# Mutations in a minibinder against a MaoC domain dehydratase

The target was a MaoC domain protein dehydratase from Alphaproteobacteria.

Target sequence: MAKKLYLDDLRVGHRLRSKSVTISAQDIIRFARDNDPQYFHLDEEAAKDSMFGGLVASGWQTGALSIKLLIESADPPFAGGLVGVEAHIAWKFPVRPGDSLRVEAEVTRIVHPRRYADRGFVSMDMATYNQRDEVVLTQRVTVVAFRDPSRAAPRSTTETPIPGSFPVD

Starting binder sequence: NDDRDQMPEKVEASIRFWRRDDPDKPGRLIPTKVIFLFRFVFRNPDDGSLRIIDIITVFDFDPRGRLVDVKRREFERFVR

Co-folded model of the target and the binder:
């Protein structure tokens, strides 16, 4: 009954666009306390003397939020979740309290390996924008995506090998 | 320098995950290793030289997928 977005439904050039979310100072401090406890992510007053001139979000927070926004942008939702293989992340611009972030993503590559009948690999280019349309973060990600078990498997594609980090079991 | 006056010219990360199939639960993946590489690049505006800080963090997991070791190394170098 409920529709899901499977590997079989994705194509190179498939685009995703998220809604915006606003990051508060409280969000920034809470994340940093648990995950990235640097003074310019924790202490608004002390951060004024940092290279950033004020409180800024951890790059990990903005990266994680970007993935959350990507997942939420899928309609229907991704089947089985997106299991990370690798990511290349570049932080372009600081994120500050009150900033609103959104993500745009495009599928750039799909691999249907012979070794796994139930899954393949999807690569995406992602850009995270603030409320002024400035790019704050880019990512190139590769994830595992799962096939619809009710469909016949497509013919294996040969964009293999995926470089050395991928599990062979 | 004055750390208030300079932001890094480049902040990048590479993250790579190793996983294997769970022998007890077909179709489930469990982690075996994760490697984080962070790079911060600062440019000296006076002479164009670069200060590069690389931080490598390696997470190792046991056969049941539980985190058992975290090792972090930091490297600093200057390039003219």
């Amino acid at each position: 009954m409920a529709k899901k977005l499977y590997l079989d439904d994705l194509r190179v050039g498939h685009r995703l666009r998220s809604k915006s979310v606003t990051i508060s100072a409280q969000d920034i401090i809470r994340f940093a306390r648990d995950n990235d406890p640097q003074y310019f992510h924790l202490d608004e007053e002390a951060a004024k003397d940092s290279m950033f001139g004020g409180l800024v979000a951890s790059g990990w927070q903005t990266g994680a939020l970007s993935i959350k926004l990507l997942i939420e942008s899928a309609d229907p939702p991704f089947a089985g979740g997106l299991v990370g293989v690798e990511a290349h992340i570049a932080w372009k611009f600081p994120v500050r309290p009150g900033d609103s972030l959104r993500v745009e993503a495009e599928v750039t590559r799909i691999v249907h390996p012979r070794r796994y009948a139930d899954r393949g690999f999807v690569s995406m280019d992602m850009a995270t924008y603030n409320q002024r349309d400035e790019v704050v973060l880019t990512q190139r990600v590769t994830v595992v995506a799962f096939r619809d078990p009710s469909r016949a498997a497509p013919r294996s594609t040969t964009e293999t090998p995926i470089p050395g980090s991928f599990p062979v079991d | 320098n004055d750390d208030r006056d300079q932001m890094p010219e480049k902040v990048e990360a590479s993250i790579r995950f190793w996983r294997r199939d769970d022998p007890d639960k077909p179709g489930r993946l469990i982690p075996t290793k994760v490697i984080f590489l962070f790079r911060f690049v600062f440019r000296n505006p006076d002479d164009g030289s670069l200060r590069i800080i690389d931080i490598i963090t390696v997470f190792d997991f046991d056969p049941r997928g539980r985190l058992v070791d975290v090792k972090r190394r930091e490297f600093e170098r200057f390039v003219r």

All structures and binding outcomes here were computed, and none was tested by experiment.

(1) The D21H mutation was predicted to compromise affinity for the target. In the parent, meaning the best design so far, D21 sat on the binder's first strand and formed a salt bridge with target R119. With histidine there, the binder could not be placed on the target with confidence, so there were no new contacts to interpret. Histidine is mostly uncharged at neutral pH and makes a poor substitute for a carboxylate facing arginine. Loss of the charge pair was therefore the likely cause, and D21 was kept.

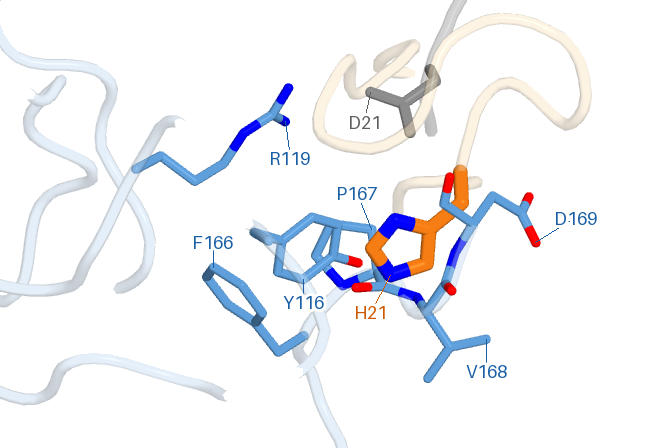
The D21H mutant laid onto the parent's pose near target Y116, R119 and F166 to D169, with the old side chain in gray, the new one in orange and target residues in blue. In every panel, a dashed line is a polar contact in that particular model; a bond that most other predictions lack is treated as absent in the text.

(2) With W18F, the binder was expected to hold the target about as tightly as the parent did. W18 also lay on the first strand, but it had no stable contact with the target, and neither did the smaller phenylalanine. The neighboring binder residue R19 lost its packing against target V83, at no evident cost. Either aromatic ring seemed acceptable in this background, and the parent retained its tryptophan.

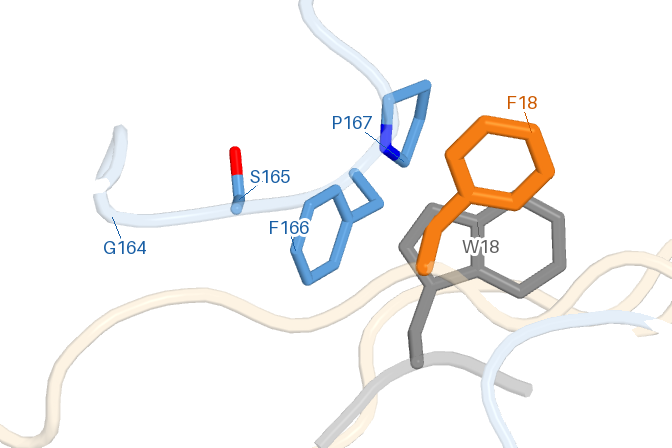
The W18F mutation, shown with target G164, S165, F166 and P167.

(3) The D21Y mutant looked like a step backward in the predictions. It removed the aspartate that paired with target R119, and no reliable model of the complex emerged. Tyrosine can stack against arginine and offer a hydrogen bond, but it is bulky and uncharged. Taken with D21H, this suggested that the site preferred a small acidic side chain to a ring. D21 stayed.

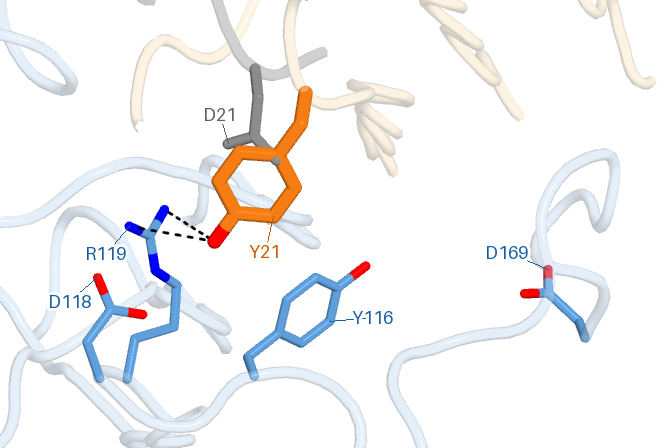
The D21Y mutation, shown with target Y116, D118, R119 and D169.

(4) The predicted affinity of the S14T mutant, set against the parent, came out ahead. S14, on the binder's first strand, had hydrogen-bonded to target H88. Threonine only grazed target E86, A87, H88 and F166, while binder E12 gained packing against H88. These contacts alone did not make the gain obvious. Threonine keeps a hydroxyl but branches at its beta carbon, which favors an extended backbone, so it may have steadied a strand that paired edge to edge with one of the target's. S14T was carried forward.

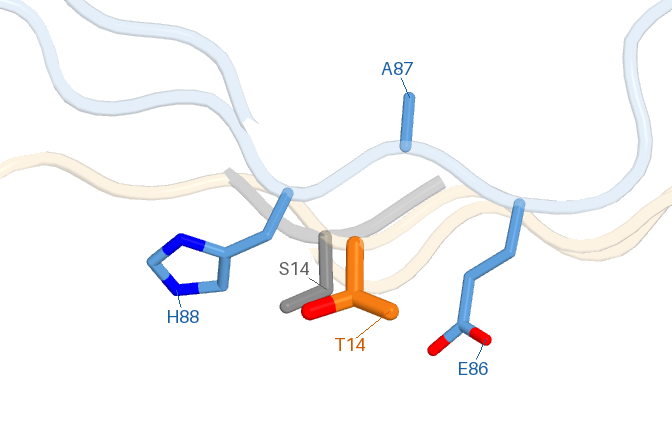
The S14T mutation beside target E86, A87 and H88.

(5) If V11P were made, binding would be expected to suffer severely. In the parent, V11 of the first strand packed against target W91 and shared a backbone hydrogen bond with it. The proline mutant had no dependable bound arrangement. Proline lacks an amide hydrogen and its ring restricts the backbone, so it probably disturbed the strand pairing as well as the fit against the tryptophan. Valine was retained.

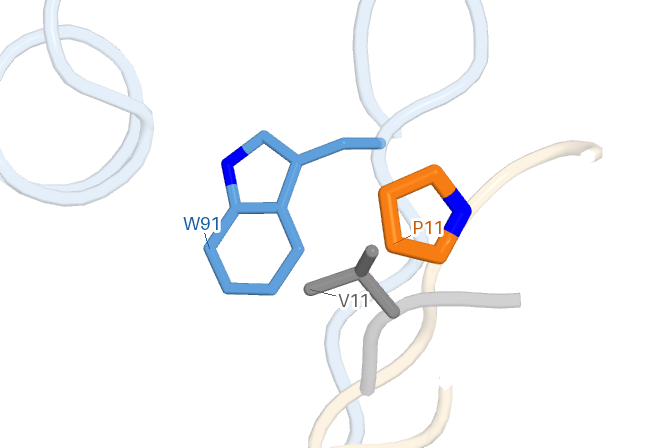
The V11P mutation beside target W91.

(6) Together, the E12V and F17Y mutations were predicted to reduce affinity sharply. Both lay on the first strand, where E12 had packed against target H88 and A90, and F17 had rested on target G84 and V85 while forming a backbone hydrogen bond with V85. The double mutant could not be positioned with any certainty. Valine took away charge and reach, while tyrosine added a hydroxyl that can be costly to bury without a partner. Either or both could have been responsible, and neither was kept.

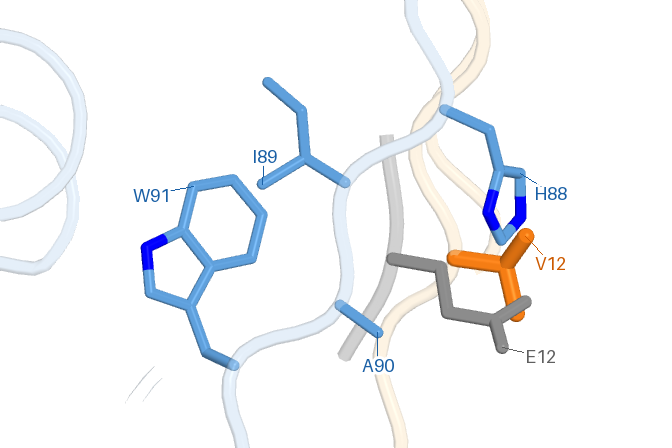
The E12V mutation, with the mutant laid onto the parent's pose, near target H88, I89, A90 and W91.

(7) For L37M, modelled binding was on par with the parent. L37, on the binder's second strand, only brushed target P167, and methionine made no lasting contact at all. Exchanging hydrophobic side chains of similar size at the margin of an interface often changes little, and that appeared to be the case here. The parent kept L37.

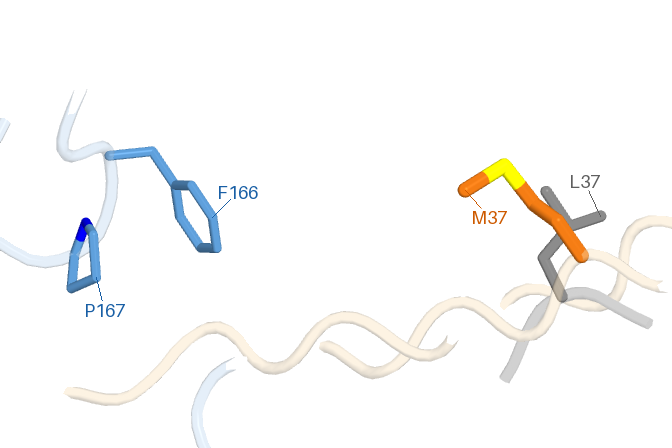
The L37M mutation, shown with target F166 and P167.

(8) Frankly, the I15Y mutant looked like a large setback for predicted binding. I15 sat in the middle of the first strand, with its backbone hydrogen-bonded to that of target A87. With tyrosine, no trustworthy complex was obtained. Tyrosine can make the same backbone bond in principle, which pointed to its side chain as the problem. A long ring with a polar tip may not have fitted where the compact isoleucine did, holding the strands apart. I15 was retained.

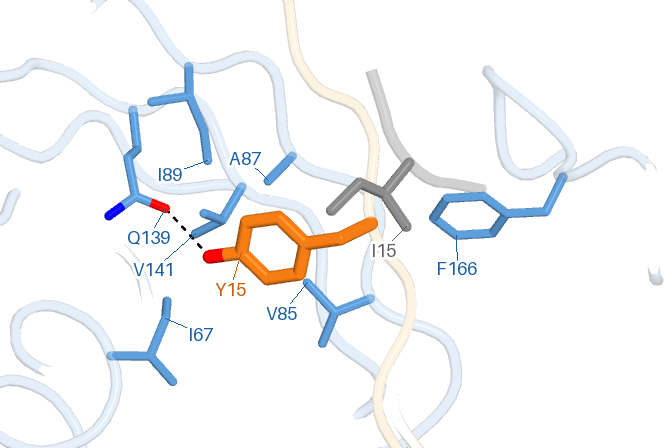
The I15Y mutation among target I67, V85, A87, I89, Q139, V141 and F166.

(9) Set against the parent, the computed affinity of the F17V mutant came out far behind. F17 had covered target G84 and V85 and made a backbone hydrogen bond with the latter, whereas the valine mutant's placement was uncertain. Glycine has no side chain, so it leaves a stretch of backbone on which a broad ring can lie. Valine suits a strand well, but was probably too short to cover that surface. The mutation was dropped.

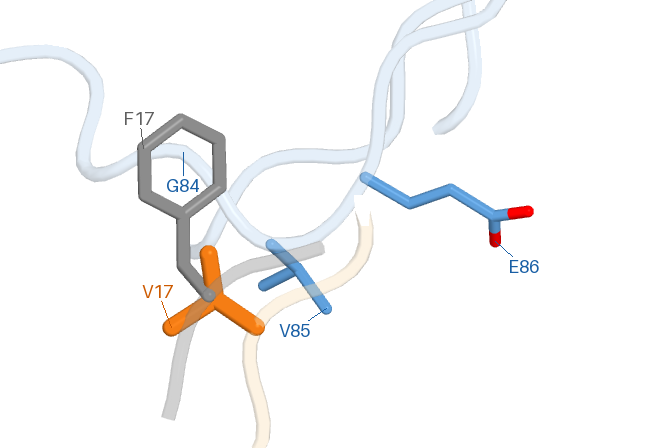
The F17V mutation beside target G84, V85 and E86.

(10) If I35V were made, binding would probably improve, according to the prediction. Neither isoleucine nor valine at this second-strand position made a persistent contact with the target, so the contacts did not explain the result. Trimming one carbon while keeping the beta branch might have eased packing within the binder, though that was only a guess. I35V joined S14T in the parent.

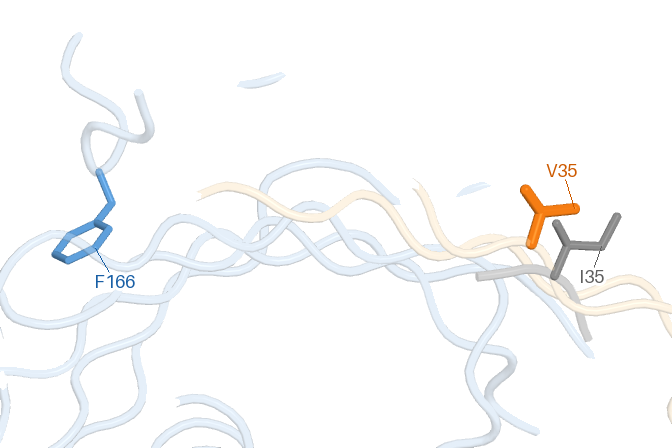
The I35V mutation, shown with target F166.

(11) The G27R mutation boosted predicted affinity for the target. G27, in a binder loop, had made only glancing contact with target F146. Arginine packed against target F146 and P149 and hydrogen-bonded to the backbone of target R147, and binder L29 gained packing against target V144. The methylene groups of arginine can lie along nonpolar rings while its tip donates a hydrogen bond to a carbonyl. That combination plausibly let the loop engage a patch that glycine could scarcely reach. G27R was carried forward.

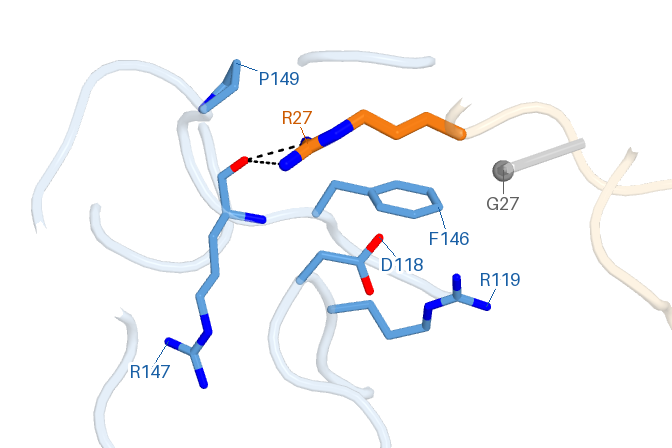
The G27R mutation near target D118, R119, F146, R147 and P149.

(12) With F17W, the binder was predicted to bind more tightly than the parent. Tryptophan preserved the packing that phenylalanine had made against target G84 and V85, along with the backbone hydrogen bond to V85, and extended the packing to target E86 and A87. Together with F17V, this suggested that the site rewarded a broad, flat side chain lying along the target strand. The earlier tyrosine was no clean test of that idea, because it had come with E12V. F17W entered the parent.

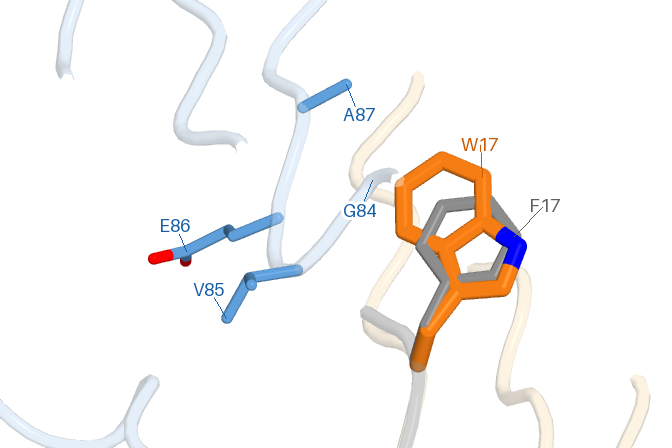
The F17W mutation beside target G84, V85, E86 and A87.

(13) The P8M mutant looked like a long step backward in the modelling. P8 lay in the loop before the binder's first strand and touched target M51 only lightly. The methionine mutant yielded no convincing bound structure. So faint a contact could hardly explain so large a loss. Proline may instead have mattered by stiffening the loop and holding binder M7 against target M51 and F52. P8 was kept.

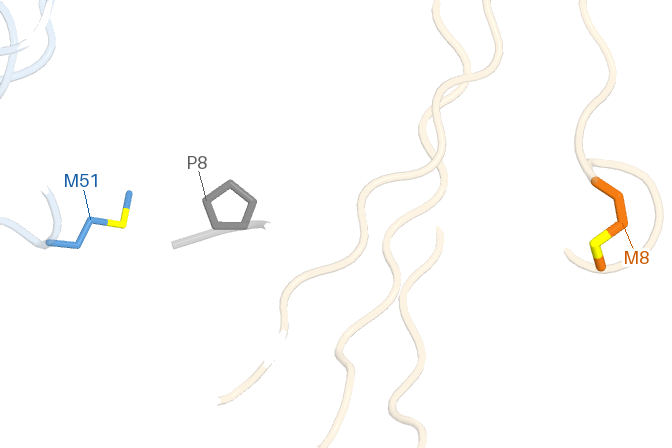
The P8M mutant laid onto the parent's pose, beside target M51.

(14) The predicted affinity of the mutant carrying M7I and R16N fell far short of the parent's. M7 had packed from its loop against target M51 and F52, and R16, on the first strand, had both packed against target E86 and formed a salt bridge with it. The new residues' contacts could not be assigned, since the complex was too uncertain. Isoleucine is less flexible than methionine and may have fitted the hydrophobic patch poorly, while asparagine has neither the length nor the charge of arginine. Their effects could not be separated, and both were discarded.

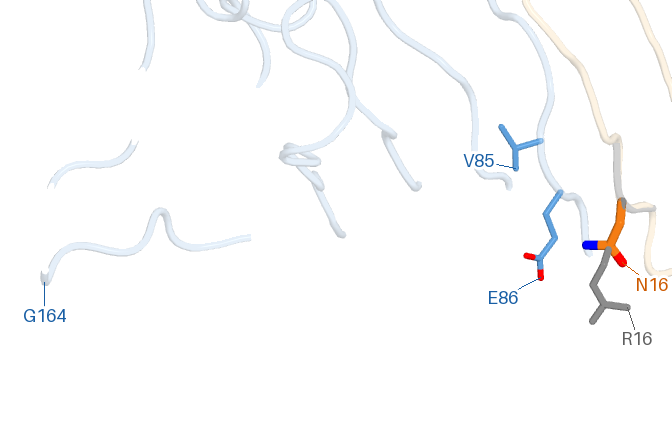
The R16N mutation near target V85, E86 and G164.

(15) If F36V and F38Q were made together, binding would be expected to improve. Both phenylalanines sat on the binder's second strand and packed against W60 in a target helix, with F38 also reaching target W91. Afterward, V36 only skimmed W60, while Q38 packed against W60 but no longer against W91. The contacts thus thinned and did not account for the gain. Smaller side chains may have relieved crowding around W60, but neither mutation was tried alone, so neither could be given the credit. Both were kept.

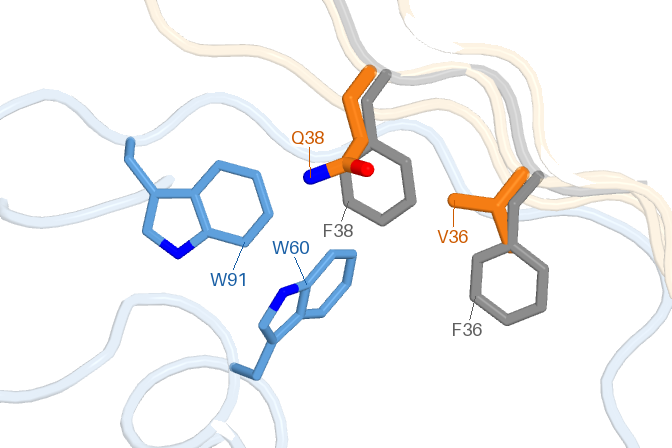
The F36V and F38Q mutations, shown with target W60 and W91.

The best design overall was this last mutant, which carried S14T, F17W, G27R, I35V, F36V and F38Q. Its predicted binding was far better than that of the starting binder, and its interface was modelled with confidence.

Final binder sequence: NDDRDQMPEKVEATIRWWRRDDPDKPRRLIPTKVVVLQRFVFRNPDDGSLRIIDIITVFDFDPRGRLVDVKRREFERFVR

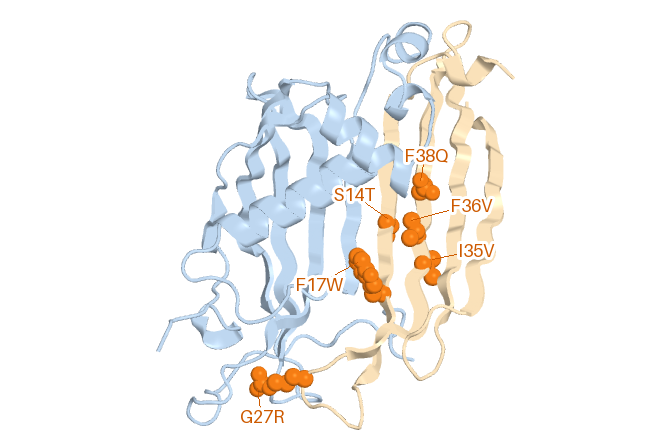
The whole final complex, with the target in pale blue, the binder in pale orange and the side chains that differ from the start as orange spheres.

Against this target, the predictions favored a binder strand paired with the edge of the target strand running from V85 to W91. Binder V11, A13, I15 and W17 made the backbone hydrogen bonds, to target W91, I89, A87 and V85 respectively. Compact, beta-branched hydrophobic residues suited positions 11 and 15, and a broad aromatic suited position 17, where tryptophan was the best of those tried. Threonine was preferred to serine at position 14, and in the final model it both packed against and hydrogen-bonded to target H88. Binder W18 had by then come to rest against target P167 and V168.

Around that strand, the predictions favored complementary charges, with binder D21 facing target R119 and binder R16 facing target E86, although R16 was never changed alone. At one end, binder M7 covered target M51 and F52, with proline preferred beside it. At the other, a long hydrogen-bond donor at binder position 27 reached target F146, R147 and P149, and binder L29 packed against target V144 and F146. On the second strand, valine was favored at position 35, and V36 with Q38 did better than a pair of phenylalanines near target W60.

The changes to avoid, as predicted, were proline at binder position 11, tyrosine at 15, a short side chain such as valine at 17, a ring in place of the acid at 21, and methionine in place of P8. E12V with F17Y and M7I with R16N were also strongly disfavored, though they could be judged only as pairs.